# Side-chain changes in a nanobody designed against a DUF2505 protein

The starting design was a 121-residue nanobody (VHH) modeled against a DUF2505 domain-containing protein from Actinomycetes. All structures and binding effects described here were predicted computationally, and none was measured. Residues are numbered sequentially along each chain, not by an antibody scheme.

Target sequence: MRIHETIEHSATPQQIFEMICSPDYQELRCVRSGALEHEVAIEVEDDARTIVTRRRLPTDGFPDFAKKFVGEAVDVVETQVWALTPDEDGGHSASLHLEIPRTPVSLTGSVVLAPGGAGTEHTVEGELKANVPFLGSKIEQAVAPVLGSGLRLEGRLSREWFEQDRT

Starting nanobody: QVQLVESGGGLVQAGGSLRLSCAASGFTISGTNMHWYRQAPGKEREWVAAILGRRGRTHYADSVKGRFTISRDNAKNTVYLQMNSLKPEDTAVYYCNVGVYRGGILKSSYWGQGTQVTVSA

In silico complex, binder last:
């Protein structure tokens, strides 16, 4: 299933990139998304910054058939590899991989922070795959709205983040 | 050795106030990410509040926003949770938690043993 989600931030691409790369923000995003447990690792390499998060998420919003297989909670592992060098337009880009361990569910794609209006257009796009016979498309359709809600959460978090800087 | 010790729990009537303390030893709390969680009987542990990083940005769960305040005293190496307008649904064991980062990598995560808060109707 193809994924394409866009939100806006009032902050600049550089400001959003610095926020995303901070451990403080990544922990905030984990707890505000409802994670019961979380782990954050941010590694610096030559020209890249790799952000790995693991979240144990409750399955309260899952279809009944999914709850029977995964139980009350599921692990979600997300890897973003950000280029340290800005894009030519002053934006920032990353590769994105998201998976549910021990299942055939994954998202592979990209994240782009582009200048737009007075701030940033934040776009996530990629291929959501659930390689499960007969159920794969139902699983993808159930997961896709959750990905969009996660991105909209980041929009709210950036507003809160930069409001505390003014006070 | 890293330790977190919660205190200040107890029994209080609805509408009352309590202040919880989390005394840290074996590390310096400035620049760390400190959290309060709570767990009611038969429920999953839920996140309550955070004070993050050197800037000390504060964030709250929707259920406690406007009633609870997280703060810290770096000189005493202690994090606080001021709980006002307490409700029976705030009854839980309250835990403090720290994530310790070096070079952007979570090196350690530690939990206290908890302090009981009971709010009677």
């Amino acid at each position: 299933m193809r994924i394409h989600e866009t939100i806006e931030h009032s902050a600049t691409p550089q400001q959003i990139f610095e926020m995303i790369c901070s451990p403080d923000y990544q922990e905030l995003r984990c707890v505000r998304s409802g994670a019961l447990e979380h782990e954050v690792a941010i590694e610096v390499e030559d020209d890249a910054r790799t952000i790995v998060t693991r979240r144990r998420l409750p399955t309260d919003g899952f279809p009944d058939f999914a709850k029977k297989f995964v139980g009350e909670a599921v692990d979600v592992v997300e890897t973003q590899v950000w280029a340290l060098t800005p894009d030519e337009d002053g934006g920032h880009s990353a590769s994105l991989h998201l998976e549910i361990p021990r299942t055939p569910v994954s998202l592979t794609g990209s994240v782009v922070l582009a200048p737009g209006g007075a701030g940033t257009e934040h776009t996530v796009e990629g291929e959501l795959k659930a390689n499960v016979p007969f159920l794969g498309s139902k699983i993808e359709q159930a997961v896709a709205p959750v990905l969009g809600s996660g991105l909209r959460l980041e929009g709210r978090l950036s507003r809160e983040w930069f409001e505390q800087d003014r006070t | 050795q890293v330790q977190l010790v919660e205190s200040g729990g107890g029994l209080v009537q609805a509408g009352g106030s309590l202040r919880l303390s989390c005394a840290a030893s074996g590390f310096t709390i400035s620049g760390t990410n400190m959290h309060w969680y709570r767990q009611a009987p038969g429920k999953e542990r839920e996140w309550v509040a955070a004070i993050l990083g050197r800037r000390g940005r504060t964030h709250y769960a929707d259920s406690v926003k406007g009633r609870f305040t997280i703060s810290r005293d770096n000189a005493k190496n202690t994090v606080y949770l001021q709980m006002n307008s307490l409700k029976p649904e705030d009854t839980a064991v309250y835990y403090c938690n720290v994530g310790v980062y070096r070079g952007g990598i979570l090196k350690s995560s530690y939990w206290g043993q908890g302090t009981q808060v009971t709010v009677s109707a």

The nanobody lay across a helical surface and a neighboring strand. Its N33, H35 and Y101 hydrogen-bonded to target E27, while its framework residues W47 and E44 rested against target V31/R32 and L36, respectively. In CDR2, R55 and R57 formed salt bridges with target D165. In CDR3, G104 and L106 paired backbone to backbone with target strand residues I42 and V40.

Each step changed the nanobody and was compared with the current lead, initially the starting design.

## Step 1: N33Q

The predicted result of N33Q was a setback. In CDR1, N33 had hydrogen-bonded to target D24 and E27, but the variant could not be placed reliably. Glutamine keeps the amide and adds a methylene, which may have carried it past these carboxylates.

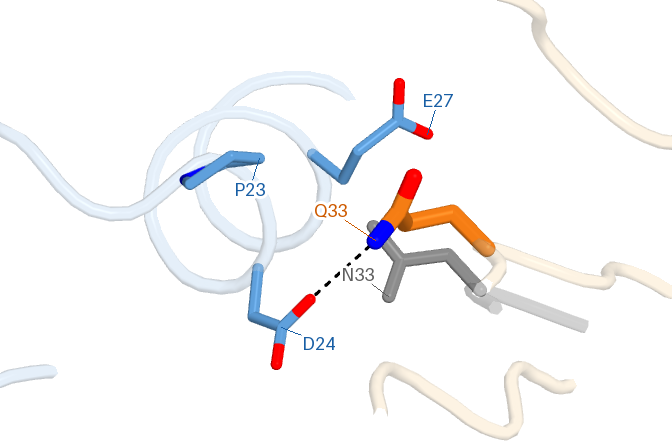
N33Q near target P23, D24 and E27, with the old side chain gray, the new one orange and target residues blue. Only one of the repeated predictions is pictured each time, with dashes for its possible hydrogen bonds; some don't hold up in repeat predictions, and the text doesn't count them.

## Step 2: R57F, Y101S and I105Y

Variant R57F/Y101S/I105Y behaved in the model as a severely compromised binder, with no dependable pose. Phenylalanine could not reproduce the R57 salt bridge to target D165, and serine lacked the ring that Y101 laid against target P23, E27 and V40. I105 had only grazed the target strand. The individual effects were not separable.

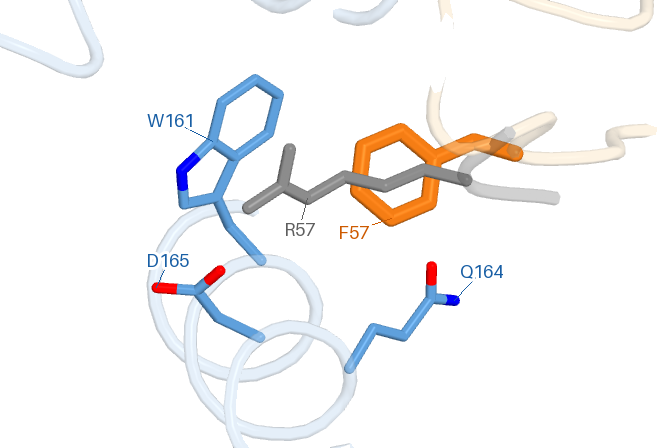
R57F near target W161, Q164 and D165.

## Step 3: H59P

H59P was modeled next and appeared to impair binding. H59 in CDR2 had leaned on target L28, and the variant's position was uncertain. Proline removes both the imidazole and a backbone NH, so lost packing or a distorted nanobody strand could have been responsible.

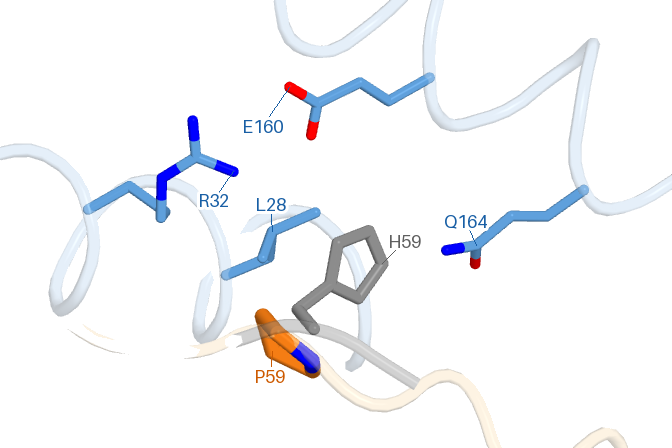
H59P near target L28, R32, E160 and Q164.

## Step 4: L52N

For L52N, the prediction was a setback. L52 in CDR2 had rested against target D24, and no reliable complex emerged with asparagine. Since the two side chains are similar in size, the loss of nonpolar surface probably mattered.

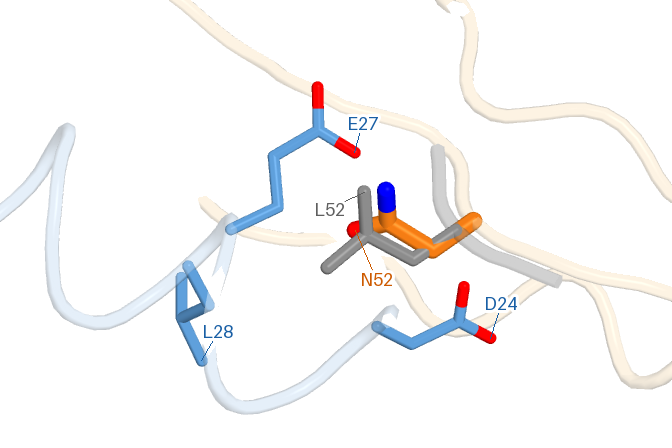
L52N near target D24, E27 and L28.

## Step 5: N33F, L52V and R57S

Variant N33F/L52V/R57S was predicted to be a far poorer binder and had no settled pose. It removed the amide that bonded to target D24 and E27, shortened the leucine beside D24, and gave up a charge facing target D165. Any of these could have contributed.

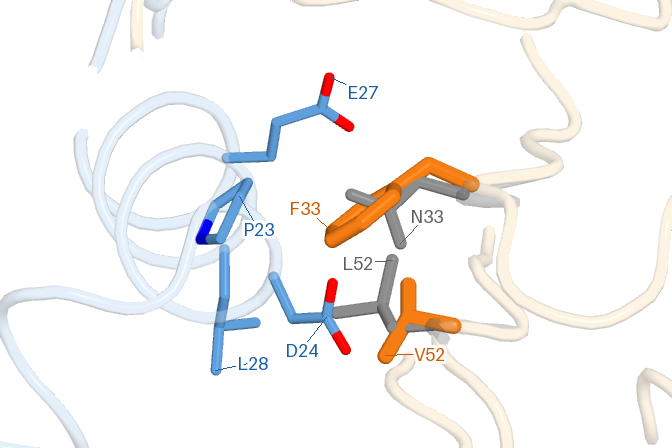
N33F and L52V, overlaid on the earlier pose, near target P23, D24, E27 and L28.

## Step 6: L52P, T58D and L106D

When modeled together, L52P, T58D and L106D appeared to impair binding severely, leaving the pose unresolved. T58 and L106 had made backbone hydrogen bonds to target Q164 and V40. Aspartate could in principle keep these, but it brought negative charge to an acidic surface, while proline may have deformed CDR2.

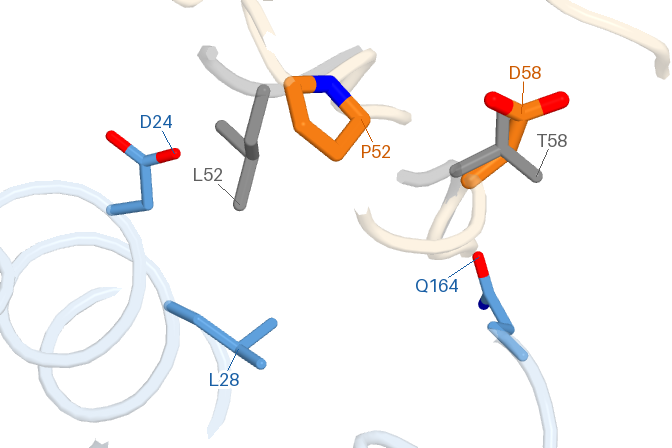
L52P and T58D, overlaid on the earlier pose, near target D24, L28 and Q164.

## Step 7: L52S

L52S amounted to a large predicted setback. No trustworthy pose replaced the one in which leucine met target D24. Serine is polar and smaller than asparagine, and its greater penalty suggested that this position needed bulk as well as hydrophobicity.

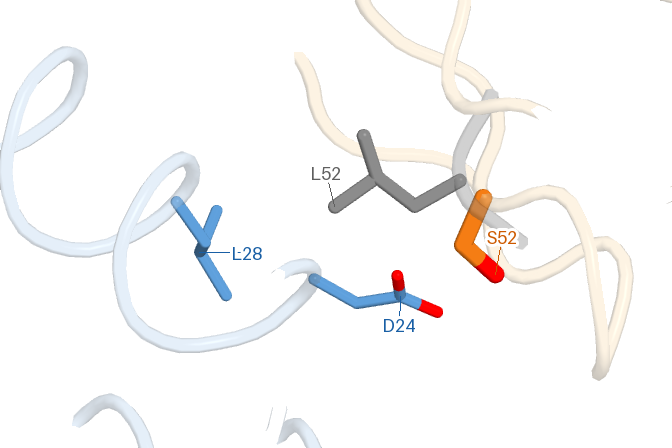
L52S, overlaid on the earlier pose, near target D24 and L28.

## Step 8: N33V

Variant N33V behaved computationally as a badly compromised binder that could not be positioned with confidence. Valine's side chain cannot hydrogen-bond to target D24 or E27. Together with N33Q, this suggested that both the amide and its reach mattered.

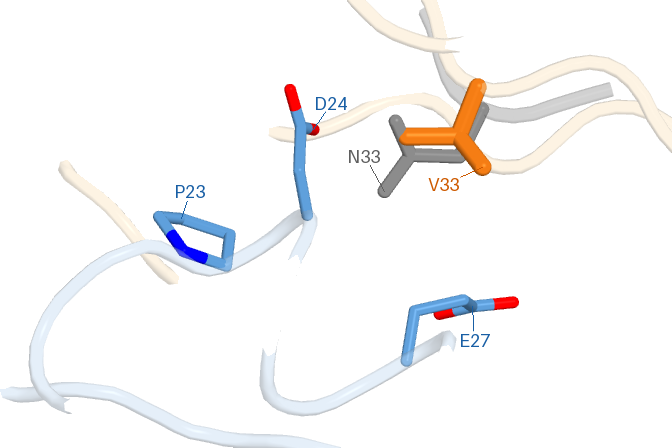
N33V near target P23, D24 and E27.

## Step 9: L52R, Y101I and I105T

The modeled combination of L52R, Y101I and I105T appeared to weaken binding greatly and gave no reliable pose. Arginine might have complemented target D24 but displaced a nonpolar contact, and isoleucine lacked the hydroxyl Y101 could offer target E27. I105 had been peripheral. No single cause could be assigned.

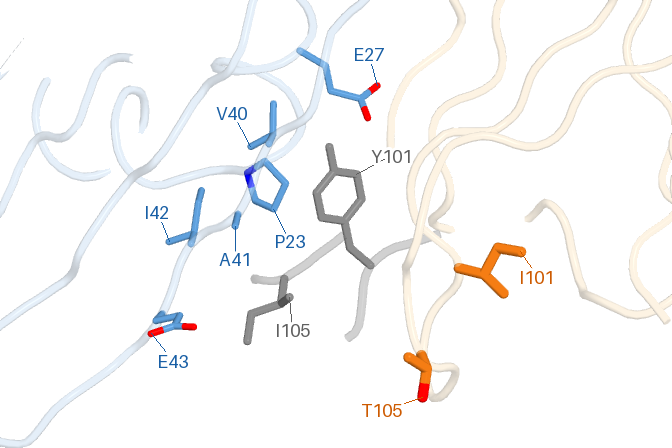
Y101I and I105T, overlaid on the earlier pose, near target P23, E27 and V40 through E43.

## Step 10: I29F, M34S and S109D

The forecast for I29F/M34S/S109D was an improvement, and it became the current lead. None of these positions contacted the target steadily, before or after. Elsewhere, H35 reached target V31, R57 bonded to the target W161 backbone and I105 met target E39, while Y101 lost its contacts with target E27 and V40. The effect was presumably indirect and could not be credited to one change.

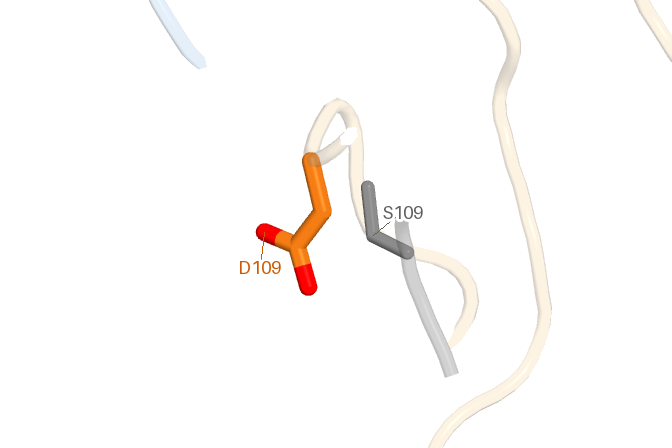
S109D, with no target residue close enough to be drawn.

## Step 11: R55K, T58V and G99S

Variant R55K/T58V/G99S was predicted to bind about as well as the current lead and was not retained. Lysine preserved the salt bridge to target D165, and valine kept the backbone bond to target Q164. S99 hydrogen-bonded to target E27, which glycine had only brushed. Y101 regained its lost contacts, but I105 and K107 left target E39 and L106 left target E27, perhaps offsetting the gains.

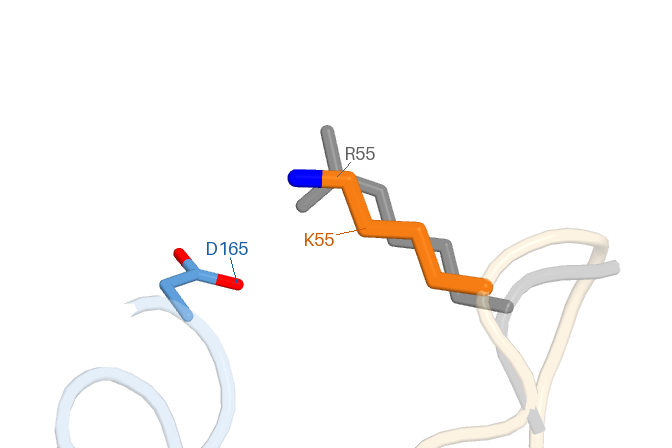
R55K near target D165.

## Step 12: G99Y

Modeled alone on the current lead, G99Y appeared to impair binding severely. G99 in CDR3 had scarcely reached target E27, and the variant had no dependable pose. This lead, carrying F29, S34 and D109, may have been unable to accommodate the large ring.

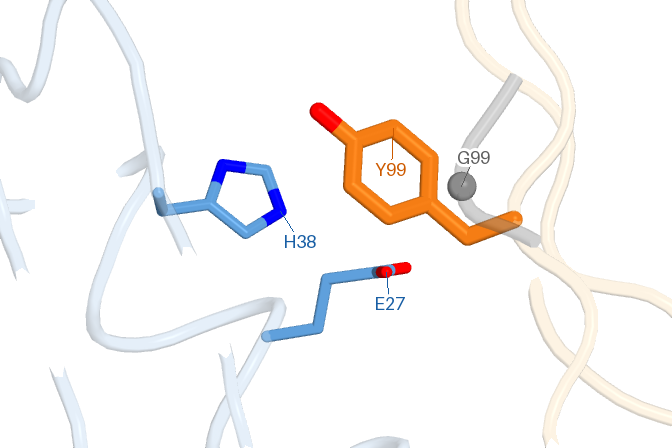
G99Y near target E27 and H38.

## Step 13: G56N

G56N yielded a predicted improvement and was carried forward. G56 in CDR2 had made no steady target contact, and asparagine only grazed target Q164. So slight a contact did not explain the gain, although a steadier loop between R55 and R57 was possible.

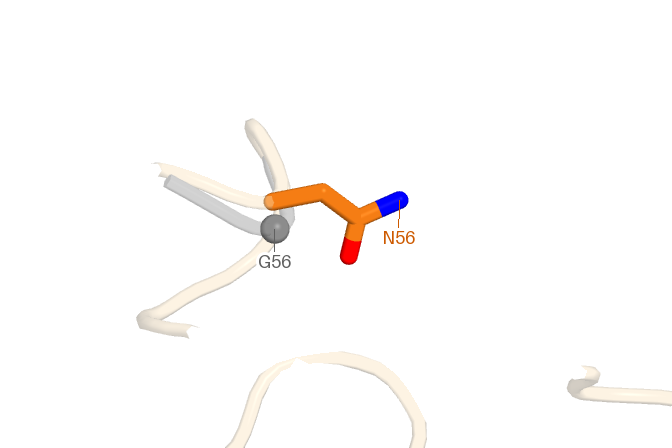
G56N, with no target residue close enough to be drawn.

## Step 14: S34M, G99Y and D109S

Variant S34M/G99Y/D109S behaved in the model as an improved binder and became the current lead. Positions 34 and 109 reverted to their starting residues, still without steady target contact, and Y99 settled against target E27 and H38. Y101 recovered its E27 hydrogen bond and V40 contact, and G104 paired again with target I42. Packing of N33 against target E27 and of I105 against target E39 was lost, as was a bond from R45 to the target L36 backbone.

The contrast with step 12 suggested that Y99 depended on its surroundings. Whether nanobody M34, N56, S109 or a combination made the difference was unresolved.

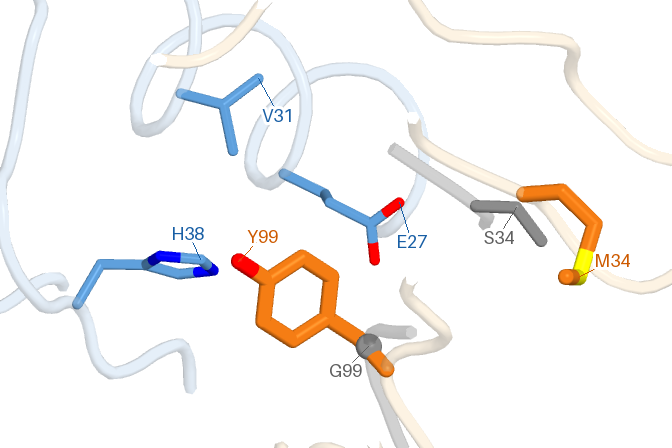
G99Y and S34M near target E27, V31 and H38.

## Step 15: F29I

The modeled reversion F29I appeared to enhance binding and was kept. Neither residue at this CDR1 position touched the target steadily. However, N33 regained packing against target E27, W47 reached target L28, and Y60 made a backbone hydrogen bond to target R32. Isoleucine may have let the nanobody seat more closely in this background.

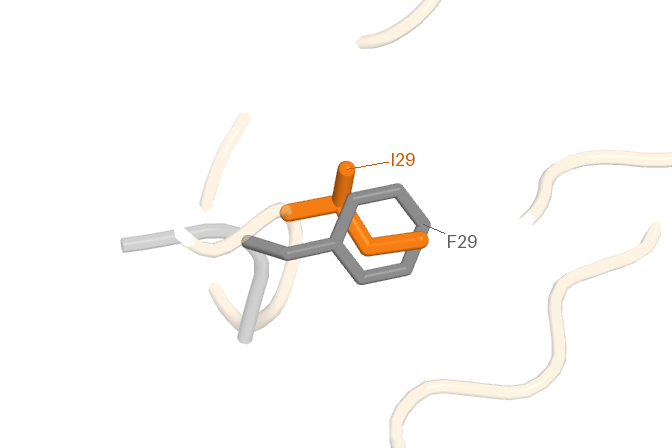
F29I, with no target residue close enough to be drawn.

## Step 16: I105F

The prediction for I105F was a large setback, and the current lead stood. Isoleucine had rested on target A41, and phenylalanine reached both A41 and E43. L52 also gained contact with target D24, but H35, W47 and H59 lost packing against target E27, L28 and E160, respectively. The ring may have shifted the nanobody, trading central contacts for peripheral ones.

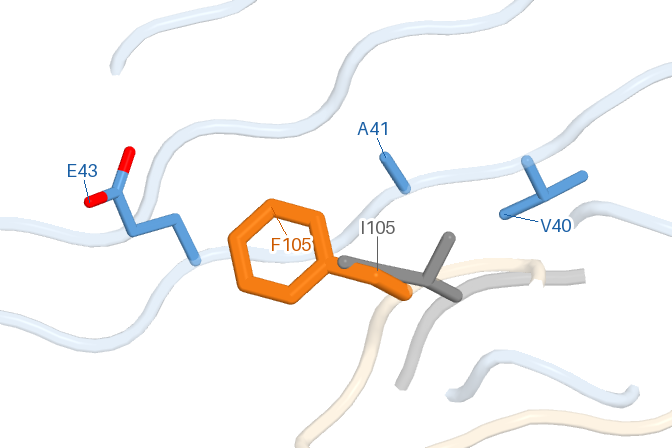
I105F near target V40, A41 and E43.

## Final design

The best design came from step 15. It had a confidently modeled interface and was predicted to bind far better than the start, from which it differed only by G56N and G99Y.

Final nanobody: QVQLVESGGGLVQAGGSLRLSCAASGFTISGTNMHWYRQAPGKEREWVAAILGRRNRTHYADSVKGRFTISRDNAKNTVYLQMNSLKPEDTAVYYCNVYVYRGGILKSSYWGQGTQVTVSA

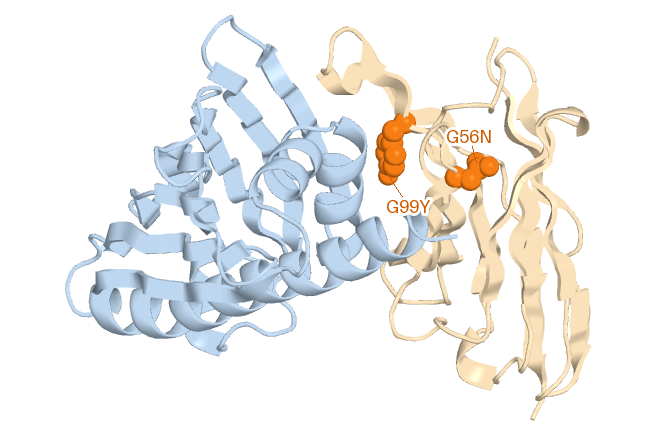
The final complex, with the target pale blue, the nanobody pale orange and side chains that differ from the start as orange spheres.

## What the predictions favored against this target

The predictions favored surrounding target E27 with hydrogen-bonding side chains: nanobody N33, H35 and Y101. The adjacent target L28 and V31 suited nonpolar or aromatic partners, with L52, W47 and H59 covering L28 in the final model. Tyrosine at nanobody position 99 spanned target E27 and H38, but was favored only alongside M34, N56 and S109.

Target D165 was matched by positive charges at nanobody positions 55 and 57, with lysine apparently acceptable at 55. Position 58 bonded through its backbone with either threonine or valine. The framework added salt bridges from D62 to target R32 and from K65 to target E160, although K65 also lay near the like-charged R32. Along the target strand, the favored arrangement paired the backbones of G104 and L106 with target I42 and V40, with isoleucine between them.

The predictions disfavored glutamine or valine at nanobody position 33, small polar residues at 52, proline at 59 and phenylalanine at 105. Replacements of R57 and Y101 fared poorly too, but were tested only in combinations. An extra contact at the edge was not favored when packing at the center was lost with it.